Scientist: The target is a TetR-like C-terminal domain-containing protein from Micromonospora.

Target sequence: TAWRDYARRHPGRYPAAQRVPDPADPEHVAAGRRALDTVYAILRGYGLTGDAAVDAARLFRSAVHGFITLEAAGGFGLPRGIDRSFDQLVAALDTAYRDWRS

Starting nanobody, numbered sequentially along the chain: QVQLQESGGGLVQPGGSLRLSCSASGSFIILYVMGWYRQALGKQRELVANINILGSTKYIDSVKGRFTISRDNAKNMVYLQMNSLKPEDTAVYFCNARSPTSGSRPDARHYWGQGTQVTVSS

Computed backbone of the complex, before any changes:
Amino acid sequence: TAWRDYARRHPGRYPAAQRVPDPADPEHVAAGRRALDTVYAILRGYGLTGDAAVDAARLFRSAVHGFITLEAAGGFGLPRGIDRSFDQLVAALDTAYRDWRS
Amino acid sequence: QVQLQESGGGLVQPGGSLRLSCSASGSFIILYVMGWYRQALGKQRELVANINILGSTKYIDSVKGRFTISRDNAKNMVYLQMNSLKPEDTAVYFCNARSPTSGSRPDARHYWGQGTQVTVSS
């Protein structure tokens, strides 16, 4: 029915924890590829292309995936606002990409 | 710093349609969970729909089947297609961004647009 079809098309209710596409869902795989293409477009805006963009994209994916996965698993128990730490991750990426050595 | 600007609100008859647009800017806005909230006169602001970087969506029950949220990550645009509008949908609609880390925590940081009025009246 409509609910079962909806659930199959939208398997992730936990957006951060489902960055890796579900291979059993072709639309989820396609959405993941579109998101990655957008990341490459952003990196191009920093002047990062070719091999440099591959490394920069791996940094982006690893940092964001790691942060979100650790939070979802309950890994951030210290009394510090998690959103503040995420803001710092974003700021660090911005700084790293502006200063990236090719 | 995230900046959001809505457009597309207006007056429409019951049963009509509107499409709201939100232009978003900021470093790595693609990471954010984007959404639409609404606030009717004298009521608390409420979630309508949200969508993450992968396109996974959530809707409140009263709009399921009538409203569709979507995002265009290349243009940093978020849309709310509103069909079969009812007088109960009358509200100021706000574009929203939040980090993907917070979920529904009361202390989660949200970024808001200025709002756009949607009025459903004969």

All the structures and binding outcomes we discuss come from computation, not measurement.

What does p.Tyr32Thr/p.Asn52Ser do to the nanobody?

Colleague: It scores below the starting design, which we keep. Tyr32 in CDR1 only grazes the target's Asp87, and Asn52 in CDR2 its Pro15. The variant has no reliable pose, so contacts cannot explain the loss or assign it to either change.

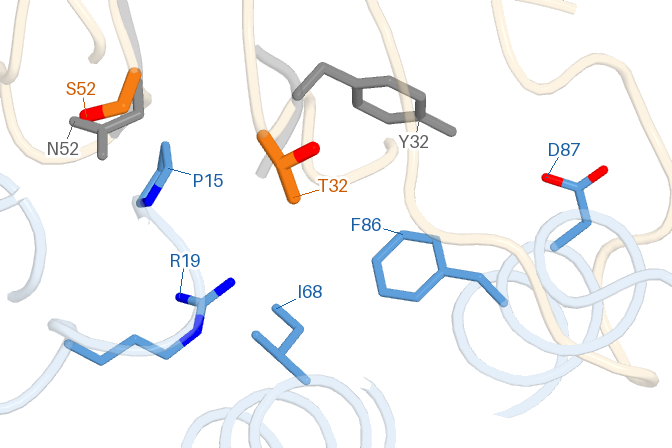
The p.Tyr32Thr/p.Asn52Ser variant laid onto the starting pose near target Pro15 and Asp87, with old side chains gray, new ones orange and target residues blue. These views use one predicted model apiece and draw its polar contacts as dashes; only those that persist from model to model count as bonds in the text.

Scientist: What about p.Ser99Tyr, in CDR3?

Colleague: That is a predicted gain, and it becomes the best design so far. Serine hydrogen-bonds to the target's Asp83 and lies against Phe86. In a shifted pose, tyrosine packs against both and hydrogen-bonds to Asp87. A ring tipped with a hydroxyl probably suits this mixed aromatic and acidic patch.

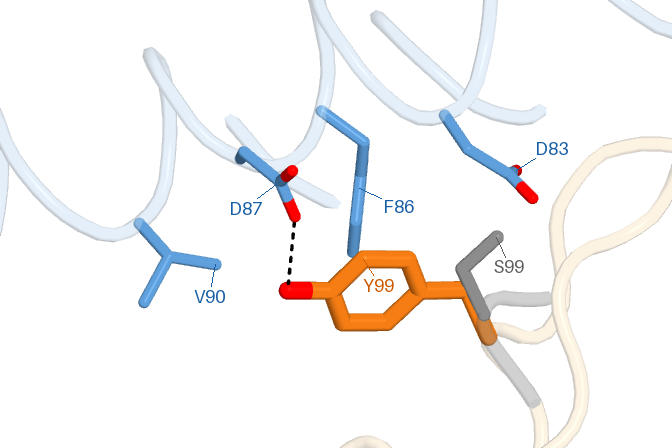
The p.Ser99Tyr change beside target Asp83, Phe86 and Asp87.

Scientist: Keeping Tyr99, how does p.His110Leu fare?

Colleague: It is far inferior by the score. His110 in CDR3 has no lasting contact with the target, and the variant cannot be placed with confidence. The histidine might support the loop's shape, but the contacts offer no explanation.

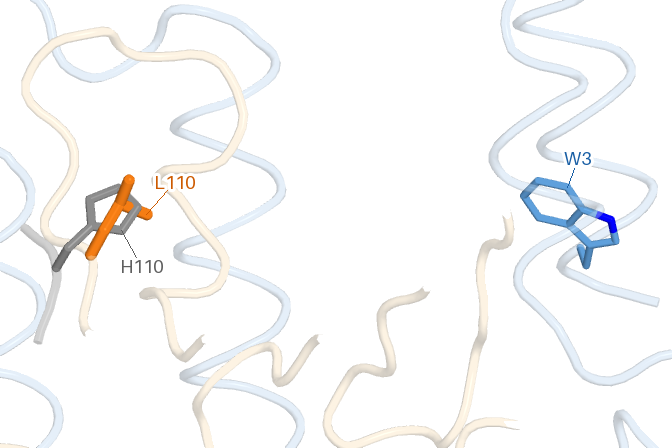
The p.His110Leu change, shown with target Trp3.

Scientist: And p.Ala108Val, in the same loop?

Colleague: It scores above the best design so far and replaces it. Alanine and valine both just brush the target's Asp83, so although the pose shifts, no new contact at this position accounts for the gain.

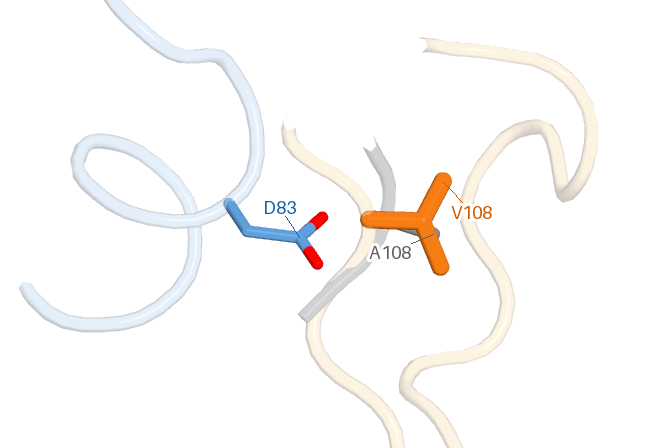
The p.Ala108Val change near target Asp83.

Scientist: With Val108 in place, what comes of p.Phe28Trp/p.Ile53Met?

Colleague: The pair is superior by the score, and both changes carry forward. In CDR1, Phe28 rests on the target's Phe60 and Val90, whereas tryptophan covers Ile42, Tyr46, Phe60 and Tyr97 and hydrogen-bonds to Tyr46. In CDR2, Ile53 skims target Ala35 and Phe60, while methionine settles against Phe60. Fuller coverage of this hydrophobic surface plausibly helps, though neither change can take the credit alone.

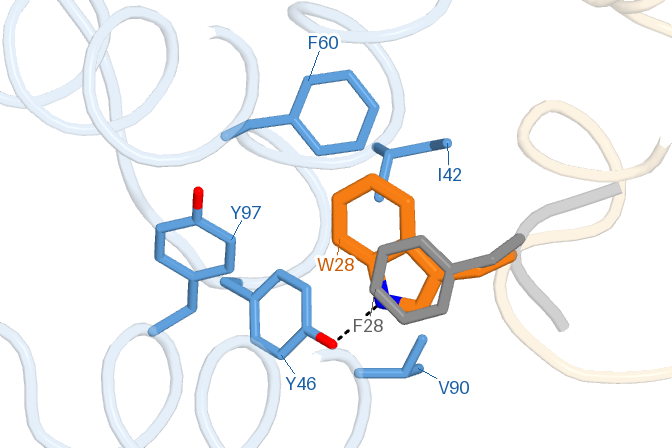
The p.Phe28Trp change among target Ile42, Tyr46, Phe60, Val90 and Tyr97.

Scientist: How does p.Leu54Gln/p.Ser102Asn compare with that design?

Colleague: It scores about level, so neither change is kept. In CDR2, leucine grazes the target's Ala31 and Ala35, and glutamine is just as peripheral, by Ala31 and Gly32. In CDR3, Asn102 keeps serine's backbone hydrogen bond to target Glu71 and adds packing there, to no evident benefit.

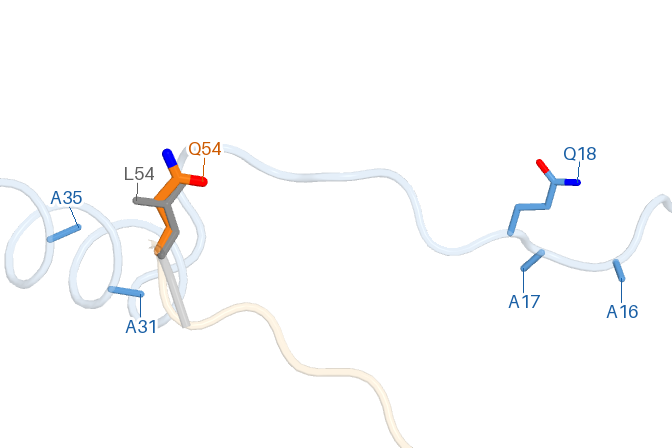
The p.Leu54Gln change near target Ala31 and Ala35.

Scientist: What happens with p.Pro100Asn in CDR3?

Colleague: A large predicted loss. Proline sits against the target's Ile68 and Phe86, while asparagine scarcely reaches Ile68. The binder's neighbouring Thr101 also loses its packing on target Phe67 and its hydrogen bond to Asp83. Proline probably supplies both a nonpolar surface and a rigid backbone that positions the loop.

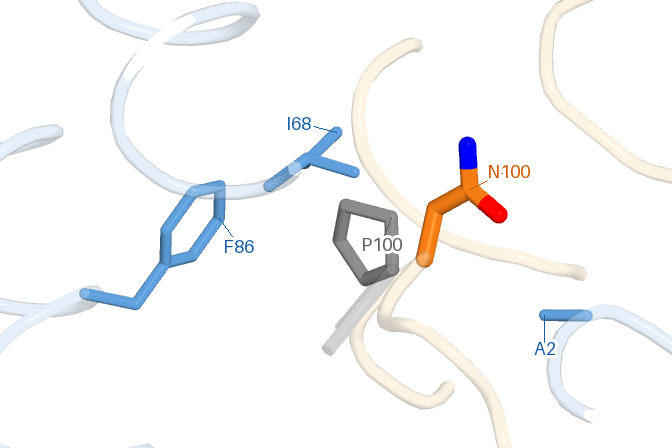
The p.Pro100Asn change beside target Ile68 and Phe86.

Scientist: And p.Ser102Asn by itself?

Colleague: It is on a par with the best design so far, so serine stays. The hydrogen bond to target Glu71 uses the backbone, which may be why either small polar residue serves. Asparagine adds packing on Glu71, but the binder's Trp28 slips off target Tyr46, and its Pro100 off Ile68.

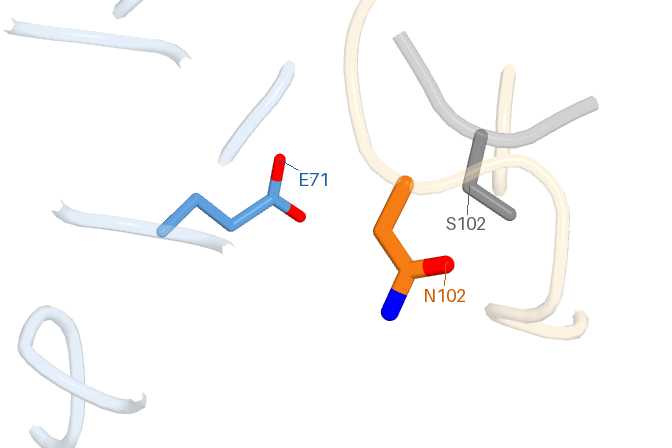
The p.Ser102Asn change beside target Glu71.

Scientist: Next door, what does p.Thr101Ile do?

Colleague: It scores below the best design so far. Threonine packs against the target's Phe67, Ile82 and Phe86 and hydrogen-bonds to Asp83. Isoleucine touches Phe67, Glu71, Ile82 and Asp83, but leaves Phe86 and has no hydroxyl to offer. The binder's Arg105 loses its salt bridge to Asp83 too. This spot seems to want polarity alongside packing.

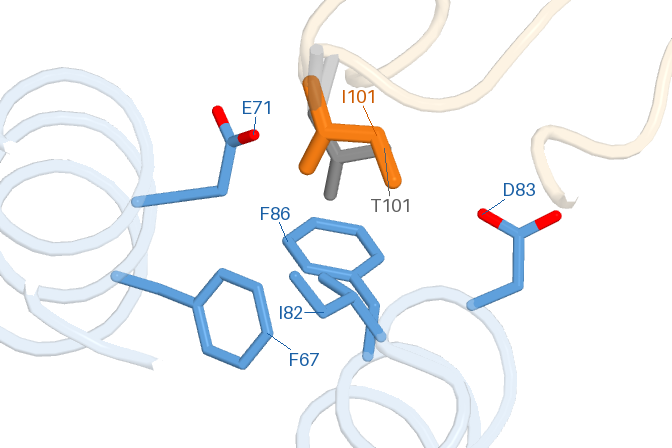
The p.Thr101Ile change among target Phe67, Glu71, Ile82, Asp83 and Phe86.

Scientist: What is the prediction for p.Trp28Glu/p.Pro100Met?

Colleague: Far inferior by the score, with a different pose altogether. Glu28 holds none of tryptophan's contacts, and Met100 ends up at the target's Arg44, away from Ile68 and Phe86, with packing and a backbone hydrogen bond. A charge should fit the hydrophobic patch poorly, and methionine lacks proline's rigidity, but their effects cannot be separated.

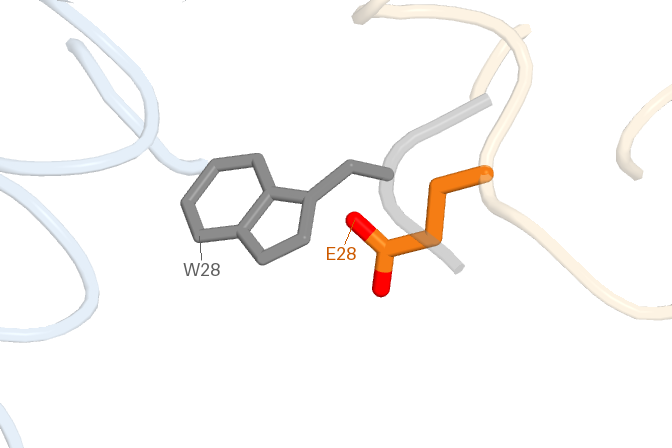
The p.Trp28Glu change with the earlier binder laid onto the variant's pose, and no target residue near enough to draw.

Scientist: How about p.Arg105Leu, in CDR3?

Colleague: It scores far below the best design so far. Arginine forms salt bridges with the target's Glu71 and Asp83 and leans on Ile82. Leucine retains only the Ile82 contact, which suggests that the positive charge between those two acids is what counts.

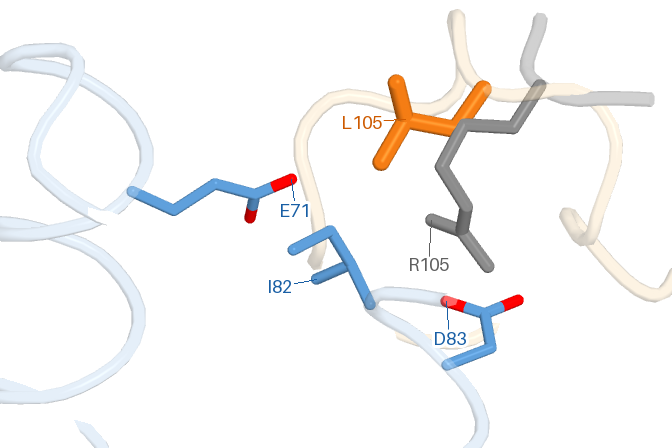
The p.Arg105Leu change beside target Glu71, Ile82 and Asp83.

Scientist: And p.Leu54Phe/p.Arg105Tyr?

Colleague: That brings a large predicted loss. Phe54 packs against the target's Ala35, which leucine only brushes, but Tyr105 makes no stable contact. Losing both salt bridges is the likely cause, as with Leu105, though the phenylalanine's share is unknown.

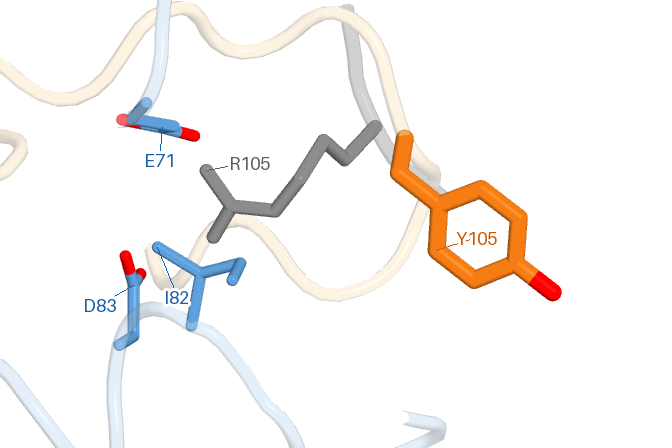
The p.Arg105Tyr change with target Glu71, Ile82 and Asp83.

Scientist: Where does p.Ser102Tyr land?

Colleague: Far below the best design so far. Tyrosine packs against the target's Ala72, but the backbone hydrogen bond to Glu71 disappears, and the binder's Met53 leaves target Phe60. Since asparagine is tolerated, the ring may be too bulky to let the backbone sit in place.

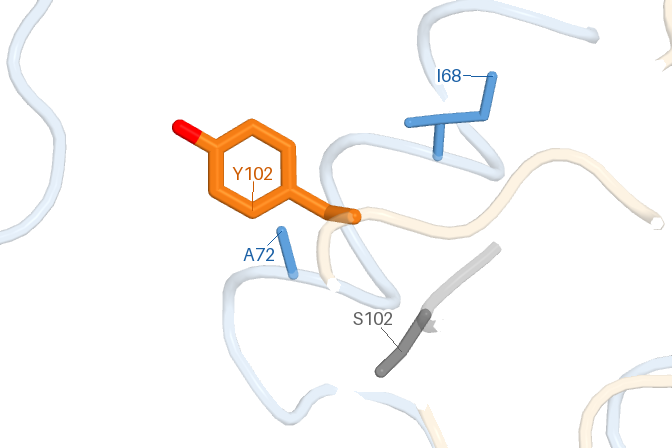
The p.Ser102Tyr change near target Ile68 and Ala72, with the earlier binder laid onto the variant's pose.

Scientist: What about p.Asp107Ser, also in CDR3?

Colleague: It is inferior by the score. Aspartate lightly touches the target's Gly81, Ile82 and Asp83, and serine only Asp83. Such faint contacts hardly explain the loss, though the aspartate might help organize its own loop.

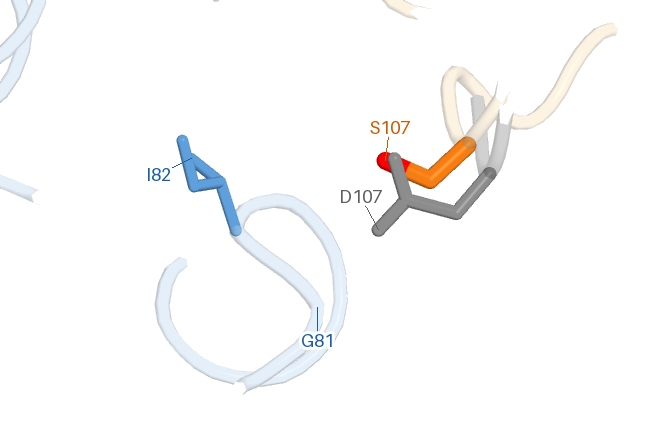
The p.Asp107Ser change near target Gly81 and Ile82.

Scientist: Back in CDR1, how does p.Ile30Glu do?

Colleague: The predicted loss is large. Isoleucine lies against Ala35 and Thr38 on a target helix. Glutamate meets Ile42 instead, and the binder's framework residue Asn73 loses its contact with Thr38. A carboxylate is probably costly on this largely nonpolar surface.

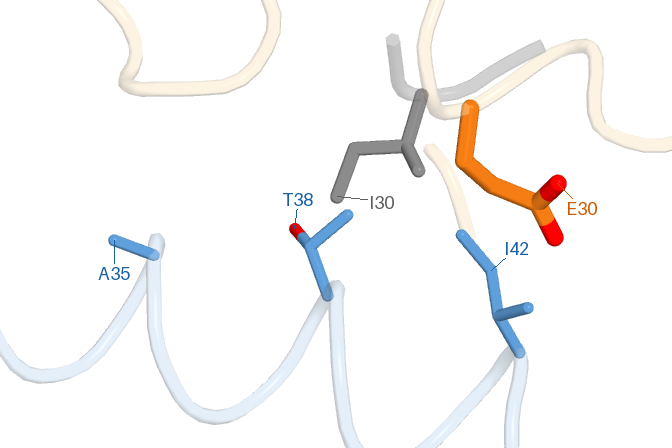
The p.Ile30Glu change beside target Ala35, Thr38 and Ile42.

Scientist: And p.Tyr99Asp?

Colleague: It is far inferior by the score. Aspartate still touches the target's Phe86, but gives up tyrosine's packing on Asp83 and Asp87 and the hydrogen bond to Asp87. It also puts a negative charge near those two acids, which likely repel it.

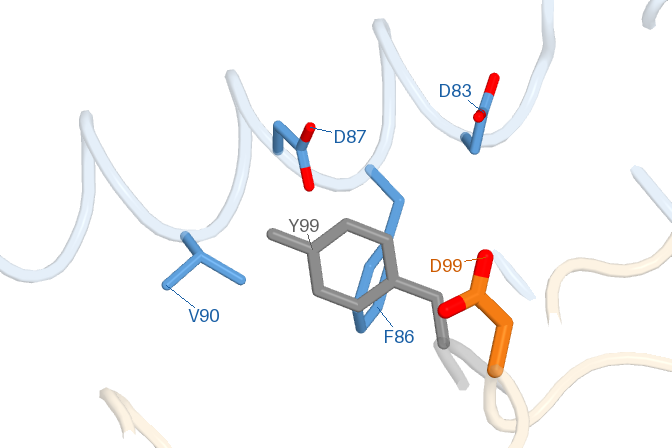
The p.Tyr99Asp change beside target Asp83, Phe86 and Asp87.

Scientist: What does p.Ile30Phe give?

Colleague: It scores below the best design so far. Phenylalanine keeps the contacts with target Ala35 and Thr38 and adds Val39, Ile42 and Phe60. As the pose shifts, however, the binder's Met53 loses target Phe60 and its Thr101 loses Phe86. The bigger ring seems to gain local contact at the expense of fit elsewhere.

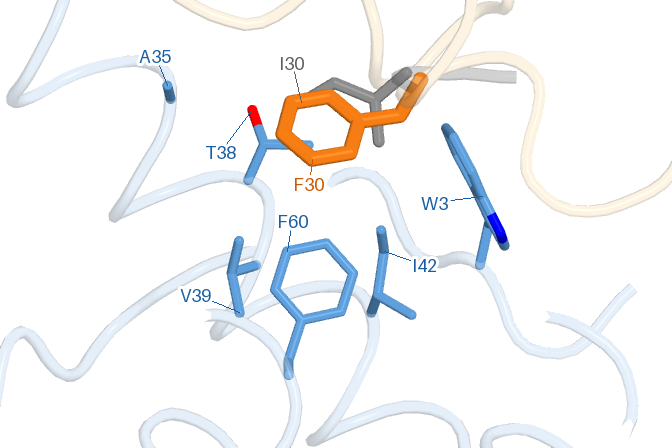
The p.Ile30Phe change among target Ala35, Thr38, Val39, Ile42 and Phe60.

Scientist: Which design comes out on top overall?

Colleague: The one carrying p.Phe28Trp/p.Ile53Met/p.Ser99Tyr/p.Ala108Val. It scores far above the start, and its interface is predicted with confidence.

Final sequence: QVQLQESGGGLVQPGGSLRLSCSASGSWIILYVMGWYRQALGKQRELVANINMLGSTKYIDSVKGRFTISRDNAKNMVYLQMNSLKPEDTAVYFCNARYPTSGSRPDVRHYWGQGTQVTVSS

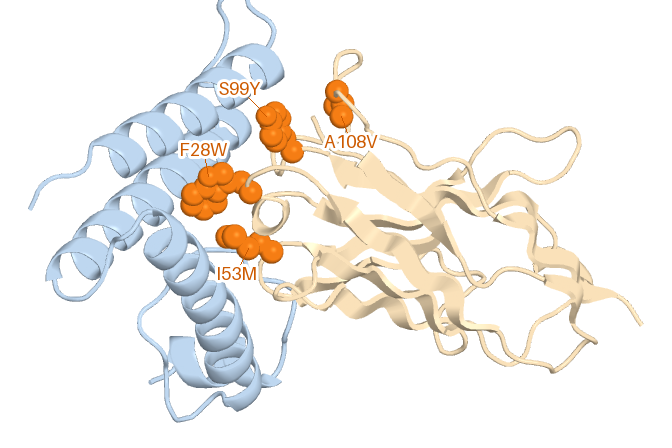
The final complex, with the target pale blue, the binder pale orange and the side chains that differ from the start as orange spheres.

Scientist: So what does this target want from a binder?

Colleague: The predictions favor nonpolar coverage of its hydrophobic helical surface. That means a large aromatic at binder position 28 against target Ile42, Tyr46, Phe60 and Tyr97, a compact hydrophobic residue at 30 against Ala35 and Thr38, and the binder's Leu31 and Met53 against Phe60.

In CDR3, they favor hydrogen bonding and positive charge toward the target's acids. Tyr99 bonds to target Asp87 and Thr101 to Asp83, with both packing against Phe86, while Pro100 rests on Ile68 and Phe86. A small polar residue at 102 keeps the backbone bond to target Glu71. The binder's Arg105 bridges target Glu71 and Asp83, and its Arg109 pairs with Asp87. Val108, Asp107 and His110 are also preferred in the binder, for reasons the contacts leave open.

They argue against acids at binder positions 30 and 99, and probably 28, against bulky rings at 30 and 102, and against giving up Pro100, the hydroxyl of Thr101 or the charge of Arg105.